The target is the protein-export protein SecB from Alphaproteobacteria.

Target sequence: MVDKKANGTAAPETQVQAPLVVNAQYVKDLSFENPAPLANIMNNEERPSISIHIEAQAHNIAEQSFEVVLRIRVDAKRKEAQVFLLDLEYAGAFTIGSEVPEEYIRPILMIECPRILFPFARNIVAMTTQEGGYPALLLTPVDFADLYQRQAAQEPAQEEKTQQDKASDQEIIQ

Starting minibinder sequence: GRYVFRVEYDGGDVAEVEWDEDRGIALETLIVQGETATRTVLAETEEDARQALKNLAFMYEVYHEILERRRRRAQ

Modelled complex:
């Protein structure tokens, strides 16, 4: 009895390779500071002010393979006292198809990839704030095309954490 | 409820988002030259669904440009 091994099937030569493949998604880092949960949860007379900073970064990890990191920092304060601080780096590993024109590579990495990652990151923010004893924080949708254009206009300076990115909408906690 | 956001292109190509508001999900469909690709994404709000369609239209442009470049090379 002779088993003939089937070689891997090659894609038909006329079909377009997928321009973007999501190989993996993962939390790179998550920190949550909740210094006085009982006092902060029970204070119903003063709503915290919420500051949200969202940024995306991409770097090459191999030929046509990239890691895109979506960073979300949420700082909740009452006047000068911190209620909570959440700092999330949520990432994915992506492959860009070899036929993707060069001019589309960076927009895919900075617009489409963060859009793919964002709902998962948003759920982590919501669950983390809820488990911290607060109403779940539901981040508003982000227009990553607009964010990308604003970051390009600020070239070459890196965007600092303490600088509010007005392209990112603040969520209203309800 | 369920809502459909759709862009139709010449030749029958389609970018479509079907948003299930109650489940907070959207089904993204892209039809390019008869080939169909679908993906389910989280979409808790109508604006999530509209952003999904905007990005899907961008990805259609990428697919279309790849096909255009193949055609030019074949000439």

All structures and binding outcomes described here are computed predictions, and none has been measured.

## Round 1: D48E, M59H, E65V

With D48E, M59H and E65V in its helix, the binder ranks far worse than the starting baseline and has no reliable pose. Originally, D48 forms a salt bridge with target R122, M59 lies against target P19 and E112, and E65 against target P101 and Y104. Any of these changes could be responsible.

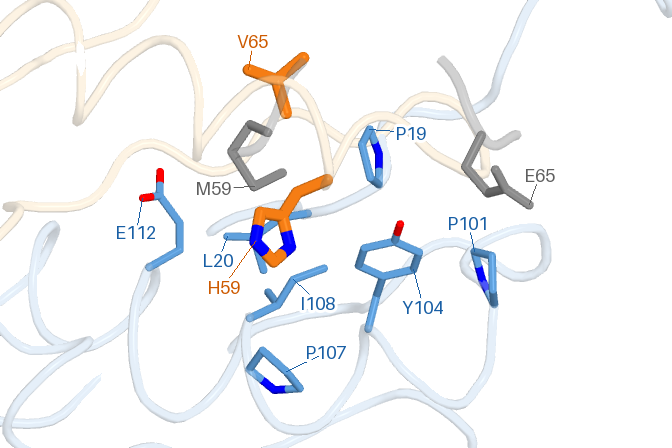
M59H and E65V, overlaid on the earlier pose near target P19, E112, P101 and Y104, with old side chains gray, new ones orange and target residues blue. These views use one predicted model apiece and draw its polar contacts as dashes; the text follows the consensus of the predictions, so the two can differ.

## Round 2: F58V, E61F, R70H

The helix mutations F58V, E61F and R70H make the modelled interface deteriorate sharply, leaving the pose uncertain. Valine probably cannot fill the space F58 occupies against target Y104, P107 and I108. Histidine is also a poor substitute for R70, which pairs with target E99 and hydrogen-bonds to the target's Q15 backbone. E61 only grazes the target.

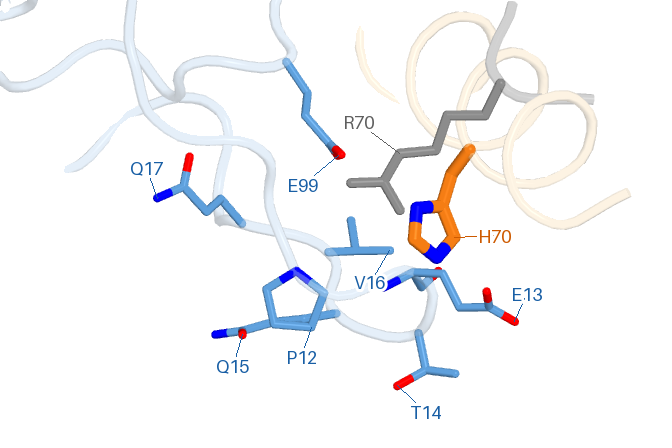
R70H beside target Q15, V16 and E99.

## Round 3: E35Q, E44A

E35Q and E44A are predicted to be harmless, and the baseline stays. On the binder's fourth strand, Q35 gains hydrogen bonds to the backbone of target T14 and V16, while A44, in a loop, loses the salt bridge to target R122. The changes may cancel, or neither may matter much.

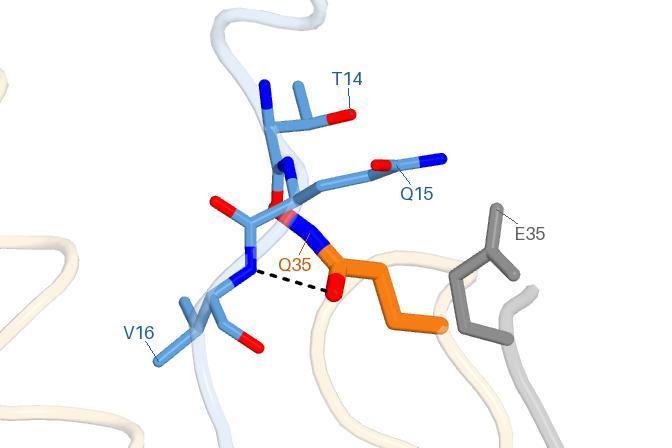
E35Q beside target T14, Q15 and V16.

## Round 4: I66V

I66V ranks worse. Binder I66 reaches from the helix to target V16, E99 and V100, but the shorter valine misses V16, as does binder R70 now. Although binder Y63 picks up target A18, the lost methyl group seems to matter more.

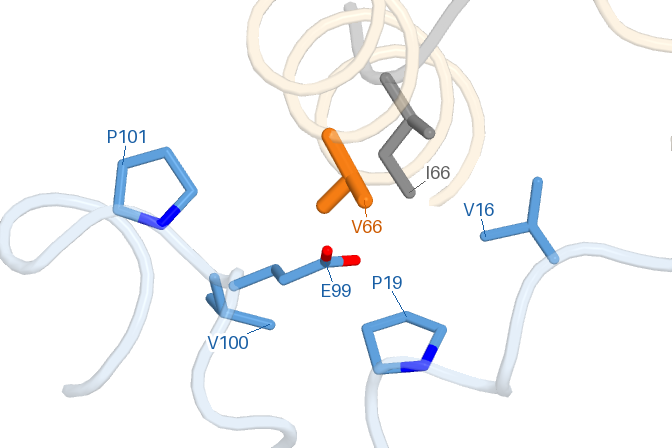
I66V among target V16, E99 and V100.

## Round 5: L42G, E47A, Q51K

The variant with L42G, E47A and Q51K is predicted to bind more weakly. Strand residue 42 largely loses target P119, and helix residues 47 and 51 withdraw from target P141 and D143. The lysine forms no salt bridge with that aspartate. The pose shifts too, and binder I66 and R70 lose target V16.

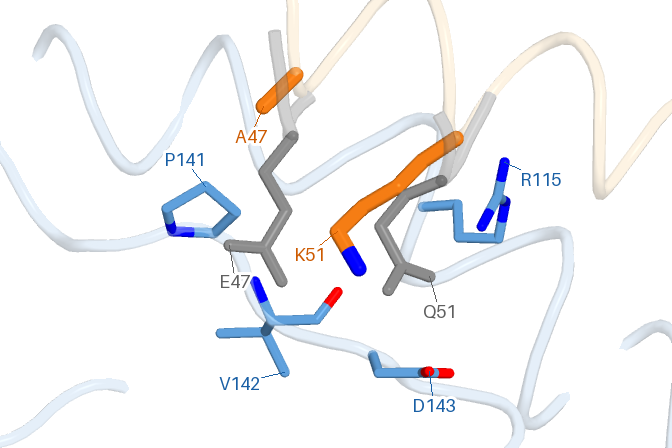
Q51K and E47A near target P141 and D143.

## Round 6: E28R, E44Y

E28R with E44Y is predicted to be very harmful, and no dependable pose emerges. Both salt bridges are removed: binder E28, on the third strand, to target R115, and binder E44 to target R122. Since losing the latter is tolerated in round 3, repulsion between R28 and R115 is a plausible cause, though the tyrosine's bulk may contribute.

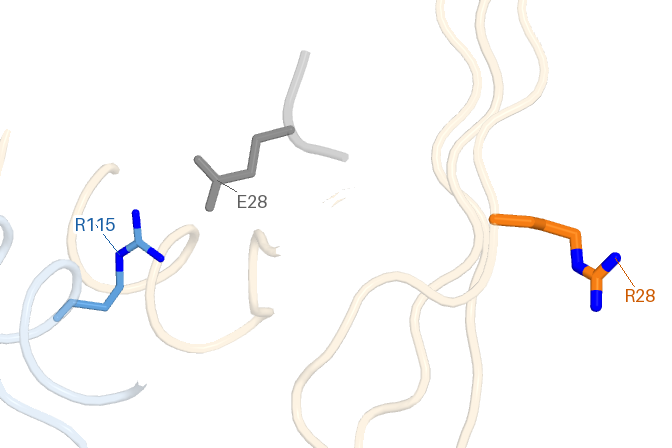
E28R, overlaid on the earlier pose beside target R115.

## Round 7: Q51Y, E61Y

The modelled interface deteriorates with Q51Y and E61Y. Binder Y51 adds target P141 to the existing D143 contact, while binder Y61, like the glutamate before it, only brushes target Y104. These contacts do not explain the decline.

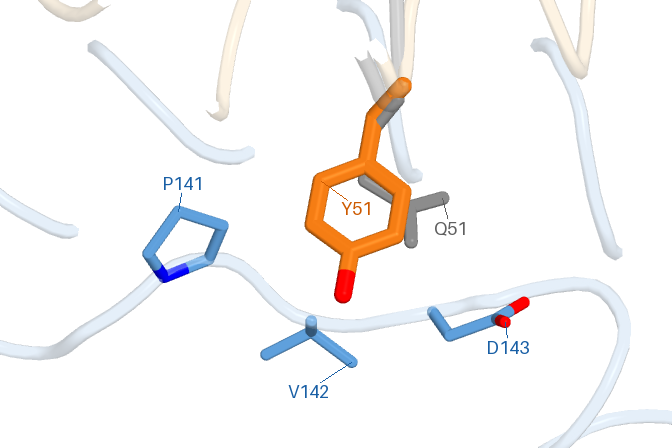
Q51Y near target P141 and D143.

## Round 8: Y63N

Y63N is predicted to weaken binding. The tyrosine ring rests on target V16 and P19, which the small, polar asparagine scarcely reaches. Binder I66 and L67 also lose V16, suggesting that the ring helps hold this target loop against the helix.

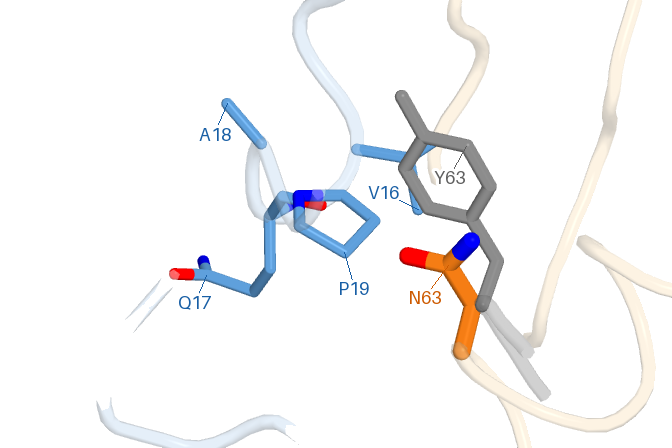
Y63N beside target V16, Q17 and P19.

## Round 9: E28Y

E28Y ranks below the baseline. The salt bridge to target R115 disappears, and the tyrosine makes only a glancing contact with target E112. Binder N55 gains a hydrogen bond to R115, but the bulky ring appears to offer little in this charged patch.

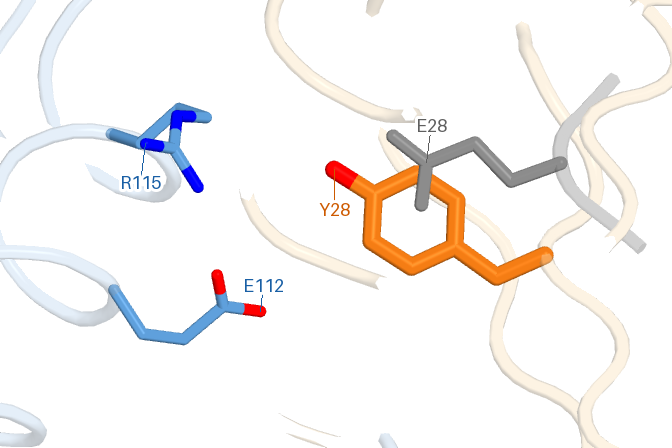
E28Y near target E112 and R115.

## Round 10: V62M, Y63T, R70V

Together, V62M, Y63T and R70V rank far worse, with no credible pose. Binder V62 sits among target P19, V100, Y104 and I108, where methionine may be too long. The other mutations remove the ring that covers target V16 and the charge that pairs with target E99. Their separate effects are unknown.

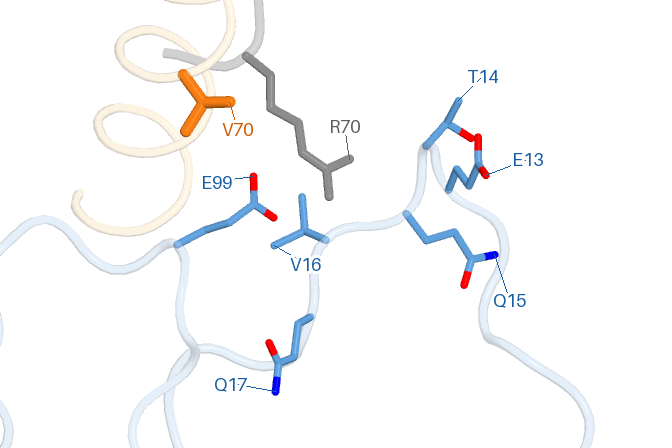
R70V, overlaid on the earlier pose near target Q15, V16 and E99.

## Round 11: A37Q, Q51L

A37Q and Q51L improve the modelled interface, and this variant becomes the baseline. Strand residue 37 makes no lasting target contact in either form, and L51 lies against target D143 as glutamine did. Leucine may pack better or stabilize the helix, but the contacts do not show which mutation helps.

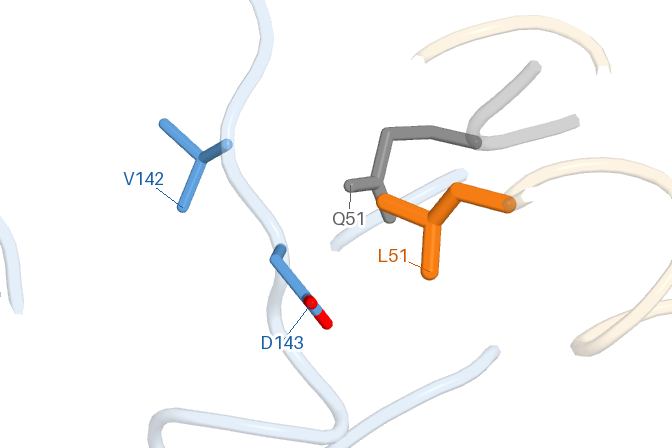
Q51L beside target V142 and D143.

## Round 12: D48I

D48I is predicted to be harmful. In this baseline, binder D48 touches target P141, and isoleucine keeps that contact while adding target R122. Despite the extra packing, an acid probably suits the arginine's surroundings better, even though this baseline shows no steady salt bridge there.

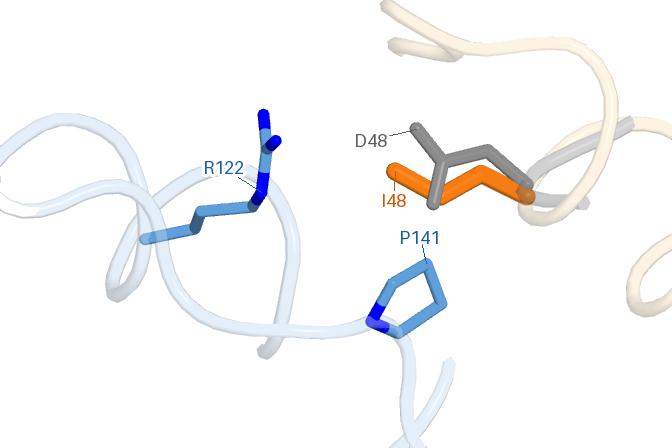
D48I near target R122 and P141, with the old binder overlaid on the new pose.

## Round 13: F58L

The F58L variant is predicted to bind more tightly and replaces the baseline. Leucine retains target Y104 and P107 and also reaches target I111, while binder K54 gains packing against target D143. The branched side chain seems to fit this hydrophobic helical surface better than a flat ring.

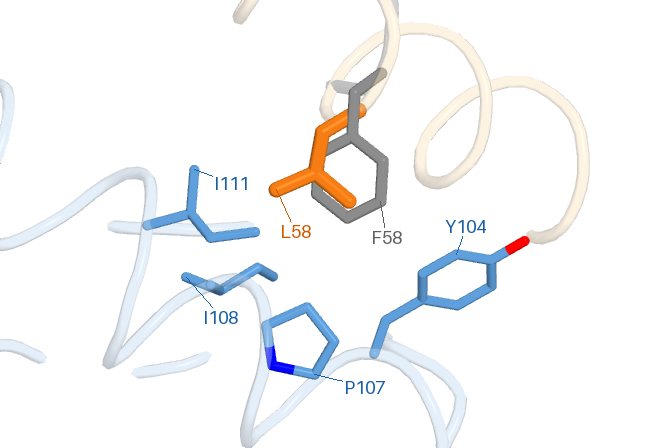
F58L among target Y104, P107, I108 and I111.

## Round 14: E28Q, L56H

E28Q combined with L56H ranks worse. Binder Q28 exchanges the salt bridge with target R115 for a hydrogen bond and removes a like charge near target E112. Binder R39 trades its E112 salt bridge for a hydrogen bond to the target's L20 backbone. Helix residue 56 has no steady target contact, so any harm from histidine may arise within the binder.

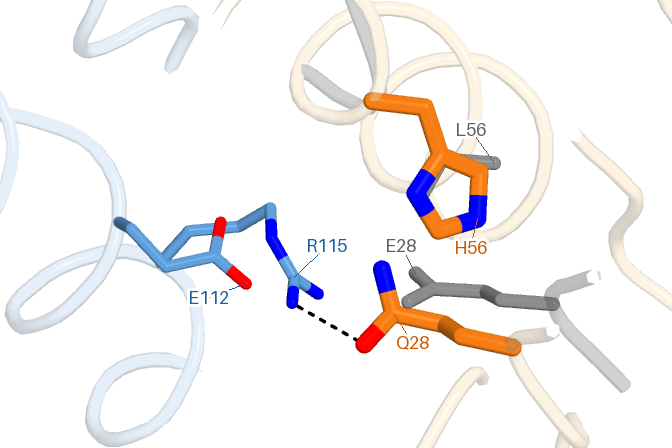
E28Q and L56H, with target E112 and R115.

## Round 15: V41I

V41I leaves the ranking essentially unchanged and is not retained. On the binder's fourth strand, valine and isoleucine alike only skim target R115.

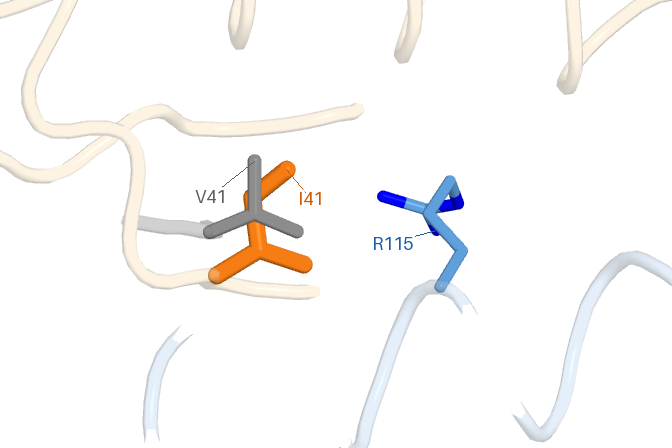
V41I beside target R115.

## Round 16: Y3K, E28Q, V41I

Y3K, E28Q and V41I together rank better and form the new baseline. Binder K3, on the first strand, stays clear of the target. Q28 gives up the salt bridge to target R115, against which binder I41 now packs. As in round 14, binder R39 turns from target E112 to the L20 backbone, and binder M59 gains target I108. Binder N55 adds a hydrogen bond to the target's I111 backbone. V41I alone has no clear effect, so the benefit may depend on the combination or on Y3K.

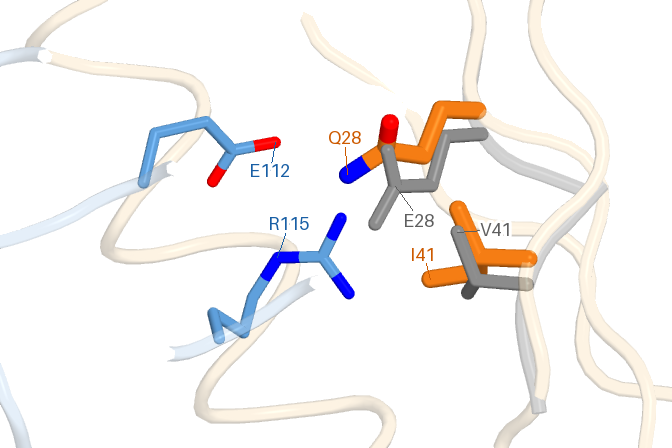
E28Q and V41I near target E112 and R115.

## Round 17: D48G, L67F

Predicted binding weakens with D48G and L67F. Binder G48 loses this baseline's salt bridge to target R122 and most contact with target P141, and glycine may also loosen the helix. Binder F67 fails to keep leucine's contact with target V16, and binder R70 loses a hydrogen bond to the target's E13 backbone.

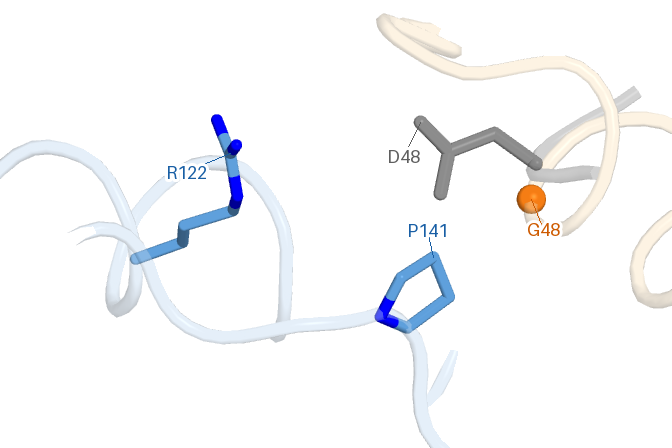
D48G near target R122 and P141.

## What the predictions favor

The best design comes from round 16 and carries Y3K, E28Q, A37Q, V41I, Q51L and F58L. It ranks far better than the start, with a confidently predicted interface.

Final sequence: GRKVFRVEYDGGDVAEVEWDEDRGIALQTLIVQGETQTRTILAETEEDARLALKNLALMYEVYHEILERRRRRAQ

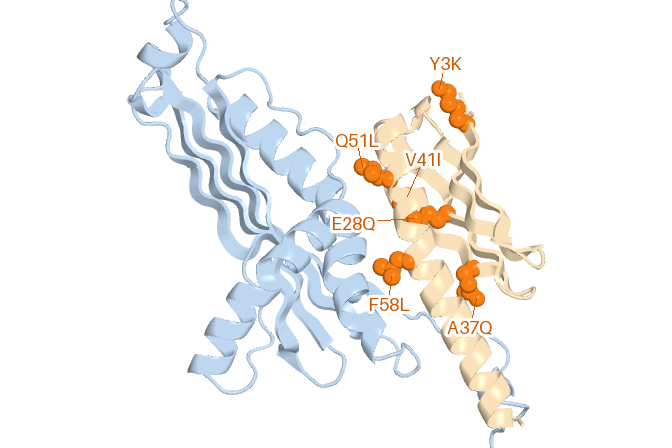
The final complex, with the target pale blue, the binder pale orange and side chains that differ from the start as orange spheres.

The predictions favor a binder helix with a closely fitted hydrophobic face. Binder L58, M59 and V62 cover the target helix around Y104 and I108, with leucine preferred to phenylalanine at 58. Binder Y63, I66 and L67 hold the target loop around V16, and shrinking either 63 or 66 is unfavorable. Leucine at binder 51 and isoleucine at 41 belong to improved combinations, though neither is shown to help alone.

Polar contacts border this core. The favored design pairs binder E44 and D48 with target R122, binder K54 with target D143, binder R69 with target E103, and binder R70 and R73 with target E99, while binder N55 hydrogen-bonds to target I111 and E112. Several of these are never varied, and E44 appears replaceable. Every variant replacing D48 or R70 ranks worse, although only D48I is tested alone. Near target R115, binder position 28 can accommodate glutamate or, in a suitable combination, glutamine, whereas tyrosine and probably arginine are best avoided.